The starting design was a 94-residue helical minibinder that lay against the strands and adjoining loops of the CRISPR-associated endoribonuclease Cas2 from a Thermoprotei archaeon. Its structures were modelled, and computation rather than experiment decided whether each change helped binding, hurt it or left it alone.

Target: MKTLVVYDITDDNLRLKVAETCKNHGLSRIQKSAFIGEIPSGRRKELIVALEKLMRQRGPRDKIHVFVLCSSCYSLTRVIGSSIKEEKEEVLFI

Starting design: GPPPLDEESDREFEEILEEVLKDVPSDEDVRAYVRQYVQILKVLAEIYGISVKQAKKILKRAVRKFMKLYKEGVELDEAAEKGLEMMLRLVREQ

Co-folded model of the target and the binder:
Amino acid sequence: MKTLVVYDITDDNLRLKVAETCKNHGLSRIQKSAFIGEIPSGRRKELIVALEKLMRQRGPRDKIHVFVLCSSCYSLTRVIGSSIKEEKEEVLFI
Amino acid sequence: GPPPLDEESDREFEEILEEVLKDVPSDEDVRAYVRQYVQILKVLAEIYGISVKQAKKILKRAVRKFMKLYKEGVELDEAAEKGLEMMLRLVREQ
Repeated sequence: MKTLVVYDITDDNLRLKVAETCKNHGLSRIQKSAFIGEIPSGRRKELIVALEKLMRQRGPRDKIHVFVLCSSCYSLTRVIGSSIKEEKEEVLFI
Repeated sequence: GPPPLDEESDREFEEILEEVLKDVPSDEDVRAYVRQYVQILKVLAEIYGISVKQAKKILKRAVRKFMKLYKEGVELDEAAEKGLEMMLRLVREQ
């Protein structure tokens, strides 16, 4: 099963960290903002957790899409970096 | 601000999916892979600026590759992976 990661990230530093994280989890670059590879489900879950952590610093339109190519894997697709409203809820610390 | 593209793009890709599925066997696993191709291609087209007309051509070629291999007796998952590889290659060539 292939895991495909495609992202649209505006900040250069965050984008580089996302690319490095994909490489470190066993994916190979196929285009400037896309990585693919066959990795175990445990490694893929670790990758998603790592990407979620990095994306806490995301811009309002930044997104990562994680696809798993399999006829029954629709529930394994992830989108990281949802609407700006979710970020505002986390910023209410005074 | 020009108008948001989300609803228009969603409708256009839904129409492409319906058209392509007419030429695909009624096998649920085959059709699930074609739906995944559309989901992936929609994201790629948004990120890399691929027109809906070009995306339709790319999808049809990828699905044709997938179906050719499947009809030749290649295992379903392997045939679907080969079709995805063609889709990604064609996106890269844009």

The binder's second helix supplied most of the interface, running from the target's Leu69–Ser71 loop across Leu4, Val6 and Phe67 to Gln31 and Ser33. The fourth helix lay alongside, reaching the target's Lys2, Ile30 and Leu69. Each mutant was built on, and compared with, the best design so far, called the baseline.

The first mutant combined E7K, Y48E and L88G. The binder's Glu7 had no steady partner, Tyr48 hydrogen-bonded to the target's Gln31 and Ser33 backbone, and Leu88 rested on its Ile30, with a backbone hydrogen bond to Gln31. Predicted affinity fell sharply. No reliable complex emerged, leaving the damage untraceable to any one edit.

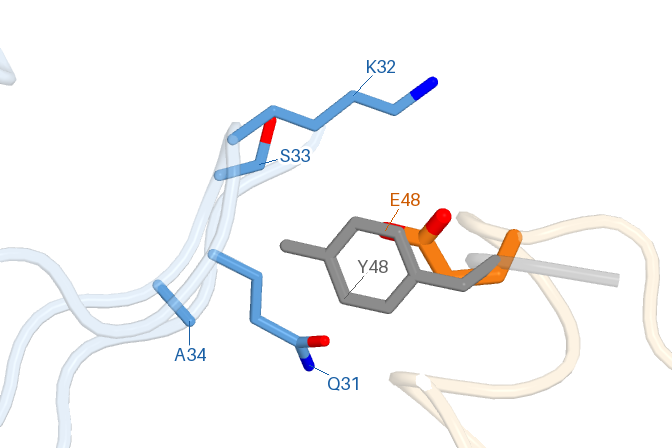
Y48E beside the target's Gln31, Lys32 and Ser33, with the old side chain gray, the new one orange and target residues blue. These views use one predicted model apiece and draw its polar contacts as dashes; the text goes by what most predictions agree on, which may be fewer bonds.

The next paired Y48E, replacing the same tyrosine, with R92D, at an arginine that grazed the target's Ile30 and Gln31. This was predicted to improve binding and became the baseline. Glu48 formed a salt bridge with the target's Lys32 and a hydrogen bond to Ser33, while Asp92 settled against Gln31. Both edits made the binder more negative near a target lysine, a plausible source of the gain.

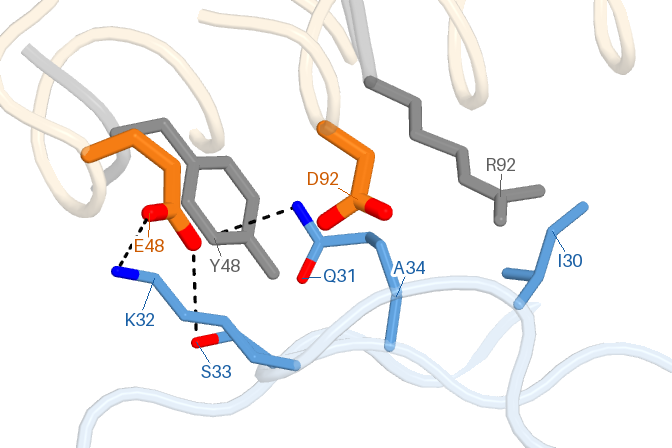
Y48E and R92D with the target's Ile30, Gln31, Lys32 and Ser33.

A32P and E81Y altered an alanine resting on the target's Ser71 and a glutamate salt-bridged to its Lys2. The mutant scored level with the baseline and was not kept. Pro32 only brushed Ser71, and Tyr81 lay against the target's Lys2 and Ile36. The salt bridge seemed dispensable, perhaps because new packing compensated.

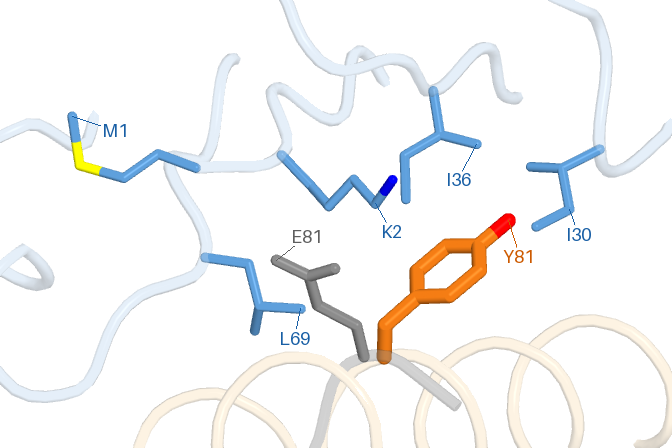
E81Y near the target's Lys2, Ile36 and Leu69.

Q39K and L84F changed a glutamine that skimmed the target's Phe67 and a leucine that touched its Leu69. The pair was predicted to weaken binding greatly. Lys39 leaned on Phe67, Phe84 still met Leu69, and the binder's Glu48 lost its salt bridge. The larger ring may have crowded the interface, although the contacts did not establish a cause.

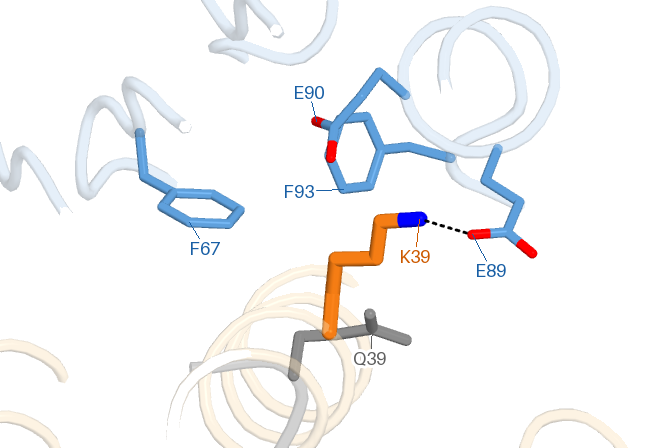
Q39K with the target's Phe67, Glu89 and Glu90.

A32G, E81T and L84V shrank the binder residues facing the target's Ser71, Lys2 and Leu69, respectively. Predicted affinity rose, and all three were carried forward. Gly32 and Thr81 made only glancing contacts, while Val84 kept hold of Leu69. The binder's Arg35 gained the target's Tyr74 and its Val43 reached Phe67, suggesting that smaller side chains let the second helix seat better. Glu48 lost its salt bridge here too, so that loss was a poor explanation for the previous result.

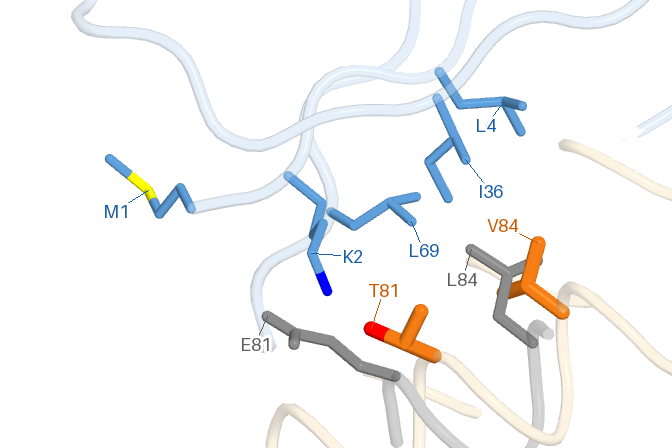
E81T and L84V facing the target's Lys2, Ile36 and Leu69.

D29E, Q39F and E85L came next. In the baseline, Asp29 hydrogen-bonded to the target's Ser71, Gln39 to its Tyr74 backbone, and Glu85 lay on its Ile30. The mutant scored below the baseline. Glu29 and Phe39 still touched their partners but without the hydrogen bonds, and Leu85 hardly reached the target. Packing alone apparently did not repay the lost polar contacts.

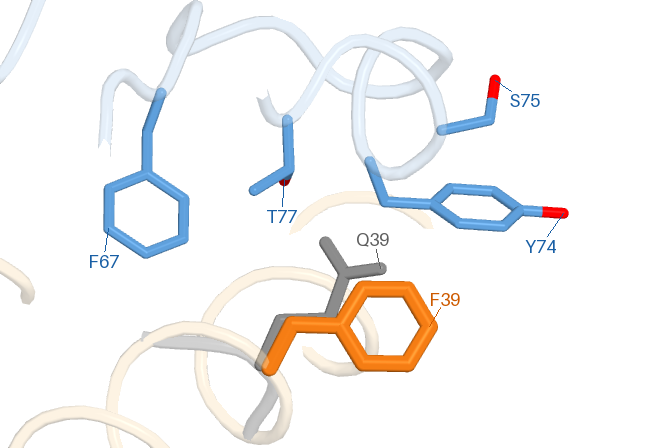
Q39F near the target's Phe67 and Tyr74.

G32L, I40M and I47V replaced a glycine close to the target's Ser71 and Tyr74, an isoleucine seated on its Leu4 and Phe67, and another against its Asp8. By the model, this mutant was much less likely to bind. Met40 extended to Leu69, Val47 kept Asp8, and Leu32 merely grazed Ser71. The binder's Tyr33 gained hydrogen bonds to the target backbone, but its Gln36 lost the one to Cys70 and Arg35 left Tyr74. The helix had perhaps shifted into a poorer fit.

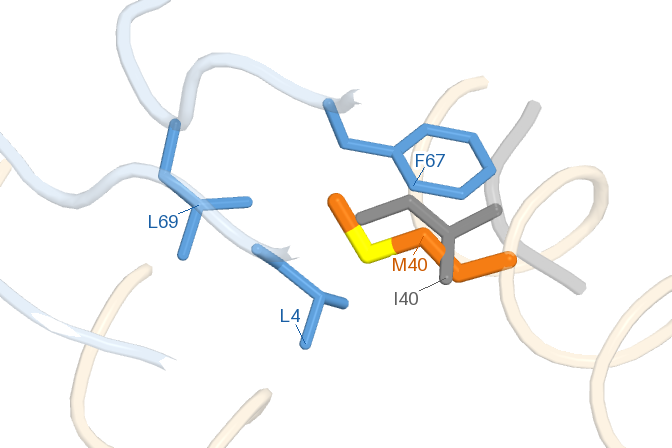
I40M against the target's Leu4, Phe67 and Leu69.

Q36Y and L88Y introduced tyrosines at the glutamine that hydrogen-bonded to the target backbone at Val68 and Cys70, and at the leucine on its Ile30. Predicted affinity dropped steeply. The model found no convincing placement. A tyrosine could hardly reproduce the glutamine amide's bonding geometry, and either ring may have been too bulky.

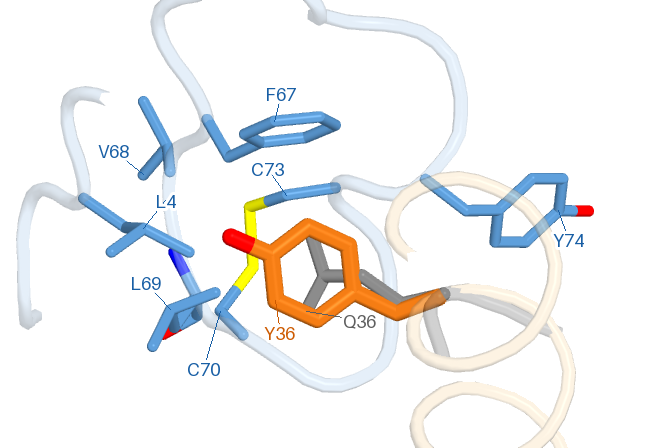
Q36Y, overlaid on the baseline's pose, with the target's Val68, Leu69 and Cys70.

P3E changed a loop proline with no steady target contact, and L88G removed the side chain resting on the target's Ile30. Together they were predicted to strengthen binding, giving a new baseline. Glu3 also found no partner, and Gly88 just skirted Ile30 and Gln31. The binder's Glu48 hydrogen-bonded to the target's Gln31 and Ser33, possibly helped by the vacated space, while Val43 exchanged Phe67 for Val6. With Y48E and L88G both now accepted, the first mutant's result pointed to E7K or to the different surrounding sequence.

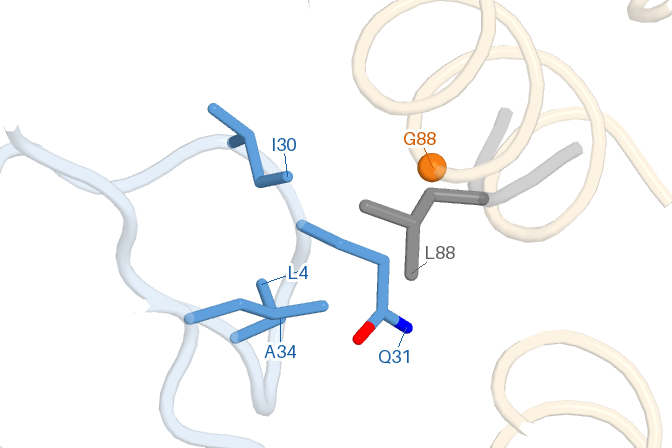
L88G beside the target's Ile30 and Gln31.

I40L and T81V were conservative in size, affecting the isoleucine on the target's Leu4 and Phe67 and the threonine on its Lys2. The mutant scored far below the baseline, with no dependable binding mode. Since position 81 had accommodated glutamate, tyrosine and threonine, the altered branching at 40 was the likelier cause.

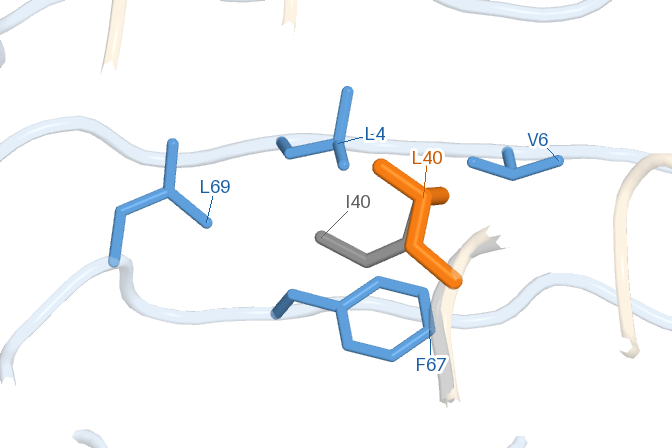
I40L, overlaid on the baseline's pose, with the target's Leu4, Val6 and Phe67.

Y33F removed the hydroxyl from a ring lying along the target's Leu69, Cys70 and Ser71, and Q36E turned the amide bonded to its Val68 and Cys70 backbone into a carboxylate. These edits were predicted to impair binding severely. Phe33 retained the ring's contacts, whereas Glu36 lost its hydrogen bonds and its contact with the target's Tyr74. A carboxylate cannot donate to a backbone carbonyl, which made Q36E the stronger suspect.

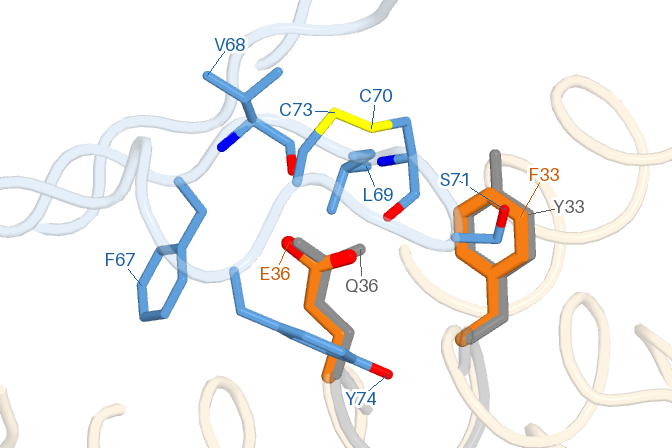
Q36E and Y33F along the target's Val68, Leu69, Cys70 and Ser71.

Q36I replaced that same backbone-bonded glutamine, while V43W enlarged a valine touching the target's Val6 and His65. The model judged binding far less likely and could not settle on a complex. Isoleucine offered no side-chain hydrogen bonds, and tryptophan may have overfilled the valine's site.

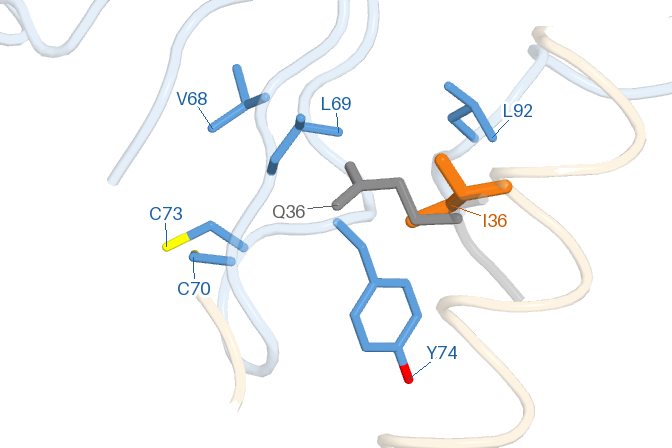
Q36I near the target's Val68, Leu69 and Cys70.

Y33L, I40V and L44V trimmed the binder residues covering the target's Leu69–Ser71 loop, its Leu4 and Phe67, and its Val6. A large fall in predicted affinity followed. No trustworthy arrangement was found, but the shorter side chains would probably have left the hydrophobic surface poorly filled.

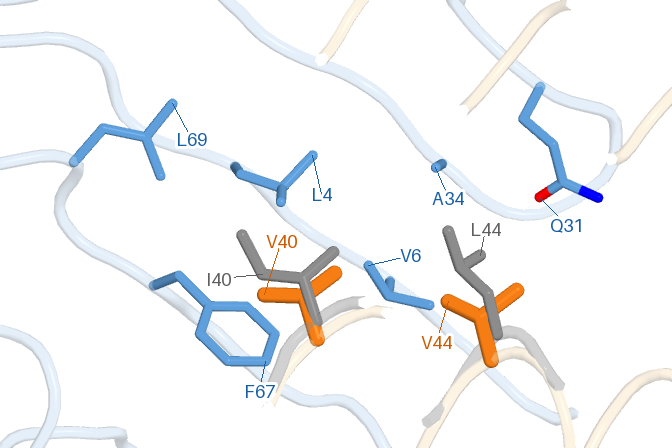
I40V and L44V, overlaid on the baseline's pose, with the target's Leu4, Val6 and Phe67.

Q39Y and V43H put rings in place of the glutamine bonded to the target's Tyr74 backbone and the valine on its Val6 and His65. This mutant scored far below the baseline. Tyr39 lay on Phe67 and Thr77 instead of Tyr74, and His43 touched His65 and Phe67 but not Val6. The new packing presumably could not offset a lost hydrogen bond and a polar ring on a largely nonpolar surface.

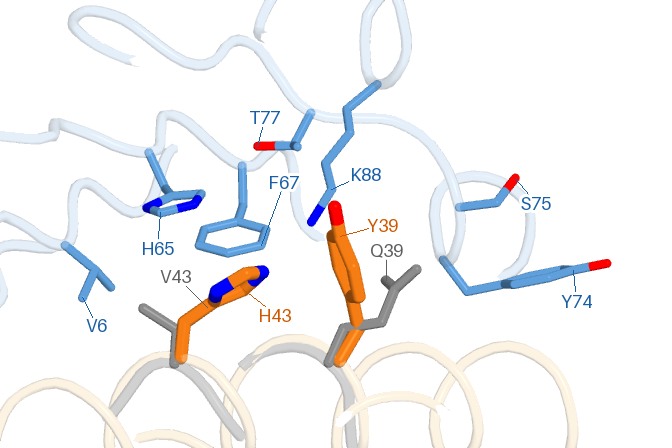
Q39Y and V43H with the target's Val6, His65, Phe67 and Tyr74.

Y33H, V43T and E48D altered the ring on the target's Leu69–Ser71 loop, the valine on its Val6 and His65, and the glutamate bonded to its Gln31 and Ser33. Binding was predicted to weaken drastically, and the binder's position was left uncertain. Added polarity at 33 and 43, or shorter reach at 48, could each have contributed.

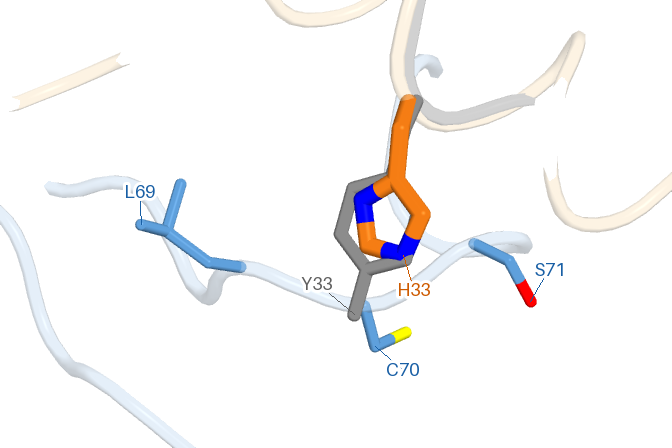
Y33H, overlaid on the baseline's pose, with the target's Leu69, Cys70 and Ser71.

Y33T and V43I revisited the tyrosine on the target's Leu69–Ser71 loop and the valine on its Val6 and His65. Predicted affinity fell heavily. Ile43 kept its partners and added Phe67, but Thr33 had no lasting target contact. The binder's Arg35 and Gln36 both left the target's Tyr74, and Gln36 lost its bond to Cys70, suggesting that the tyrosine had braced this end of the interface.

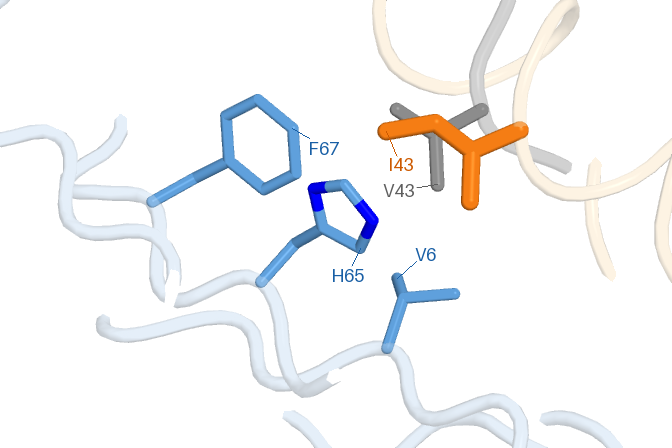
V43I against the target's Val6, His65 and Phe67.

The best design was therefore the mutant that added P3E and L88G, also carrying A32G, Y48E, E81T, L84V and R92D. It scored far above the start, with a confidently modelled interface.

Final design: GPEPLDEESDREFEEILEEVLKDVPSDEDVRGYVRQYVQILKVLAEIEGISVKQAKKILKRAVRKFMKLYKEGVELDEAATKGVEMMGRLVDEQ

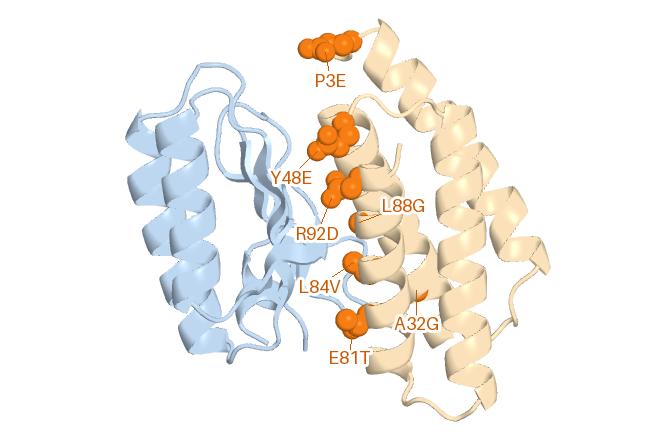
The final complex, with the target pale blue, the binder pale orange and side chains that differ from the start as orange spheres.

Because edits always came in groups, the preferences at individual positions remained inferences. The predictions favored a second helix with an aromatic ring at 33 against the target's Leu69–Ser71 loop, glutamines at 36 and 39 bonding to its exposed backbone, and aspartate at 29 for its Ser71. Aliphatic side chains, the binder's Ile40, Val43 and Leu44, suited the surface around the target's Leu4, Val6 and Phe67. Acidic residues at binder positions 48 and 92 complemented the target's Gln31–Ser33 stretch, with Asp92 ultimately hydrogen-bonding to Gln31 and the Lys32 backbone. Small residues were favored at binder positions 32, 81, 84 and 88, with the binder's Glu78 supplying a salt bridge to the target's Lys2. The changes to avoid, by these predictions, were replacing either glutamine, removing the tyrosine ring at 33, reshaping Ile40, and placing bulky or polar side chains at 43.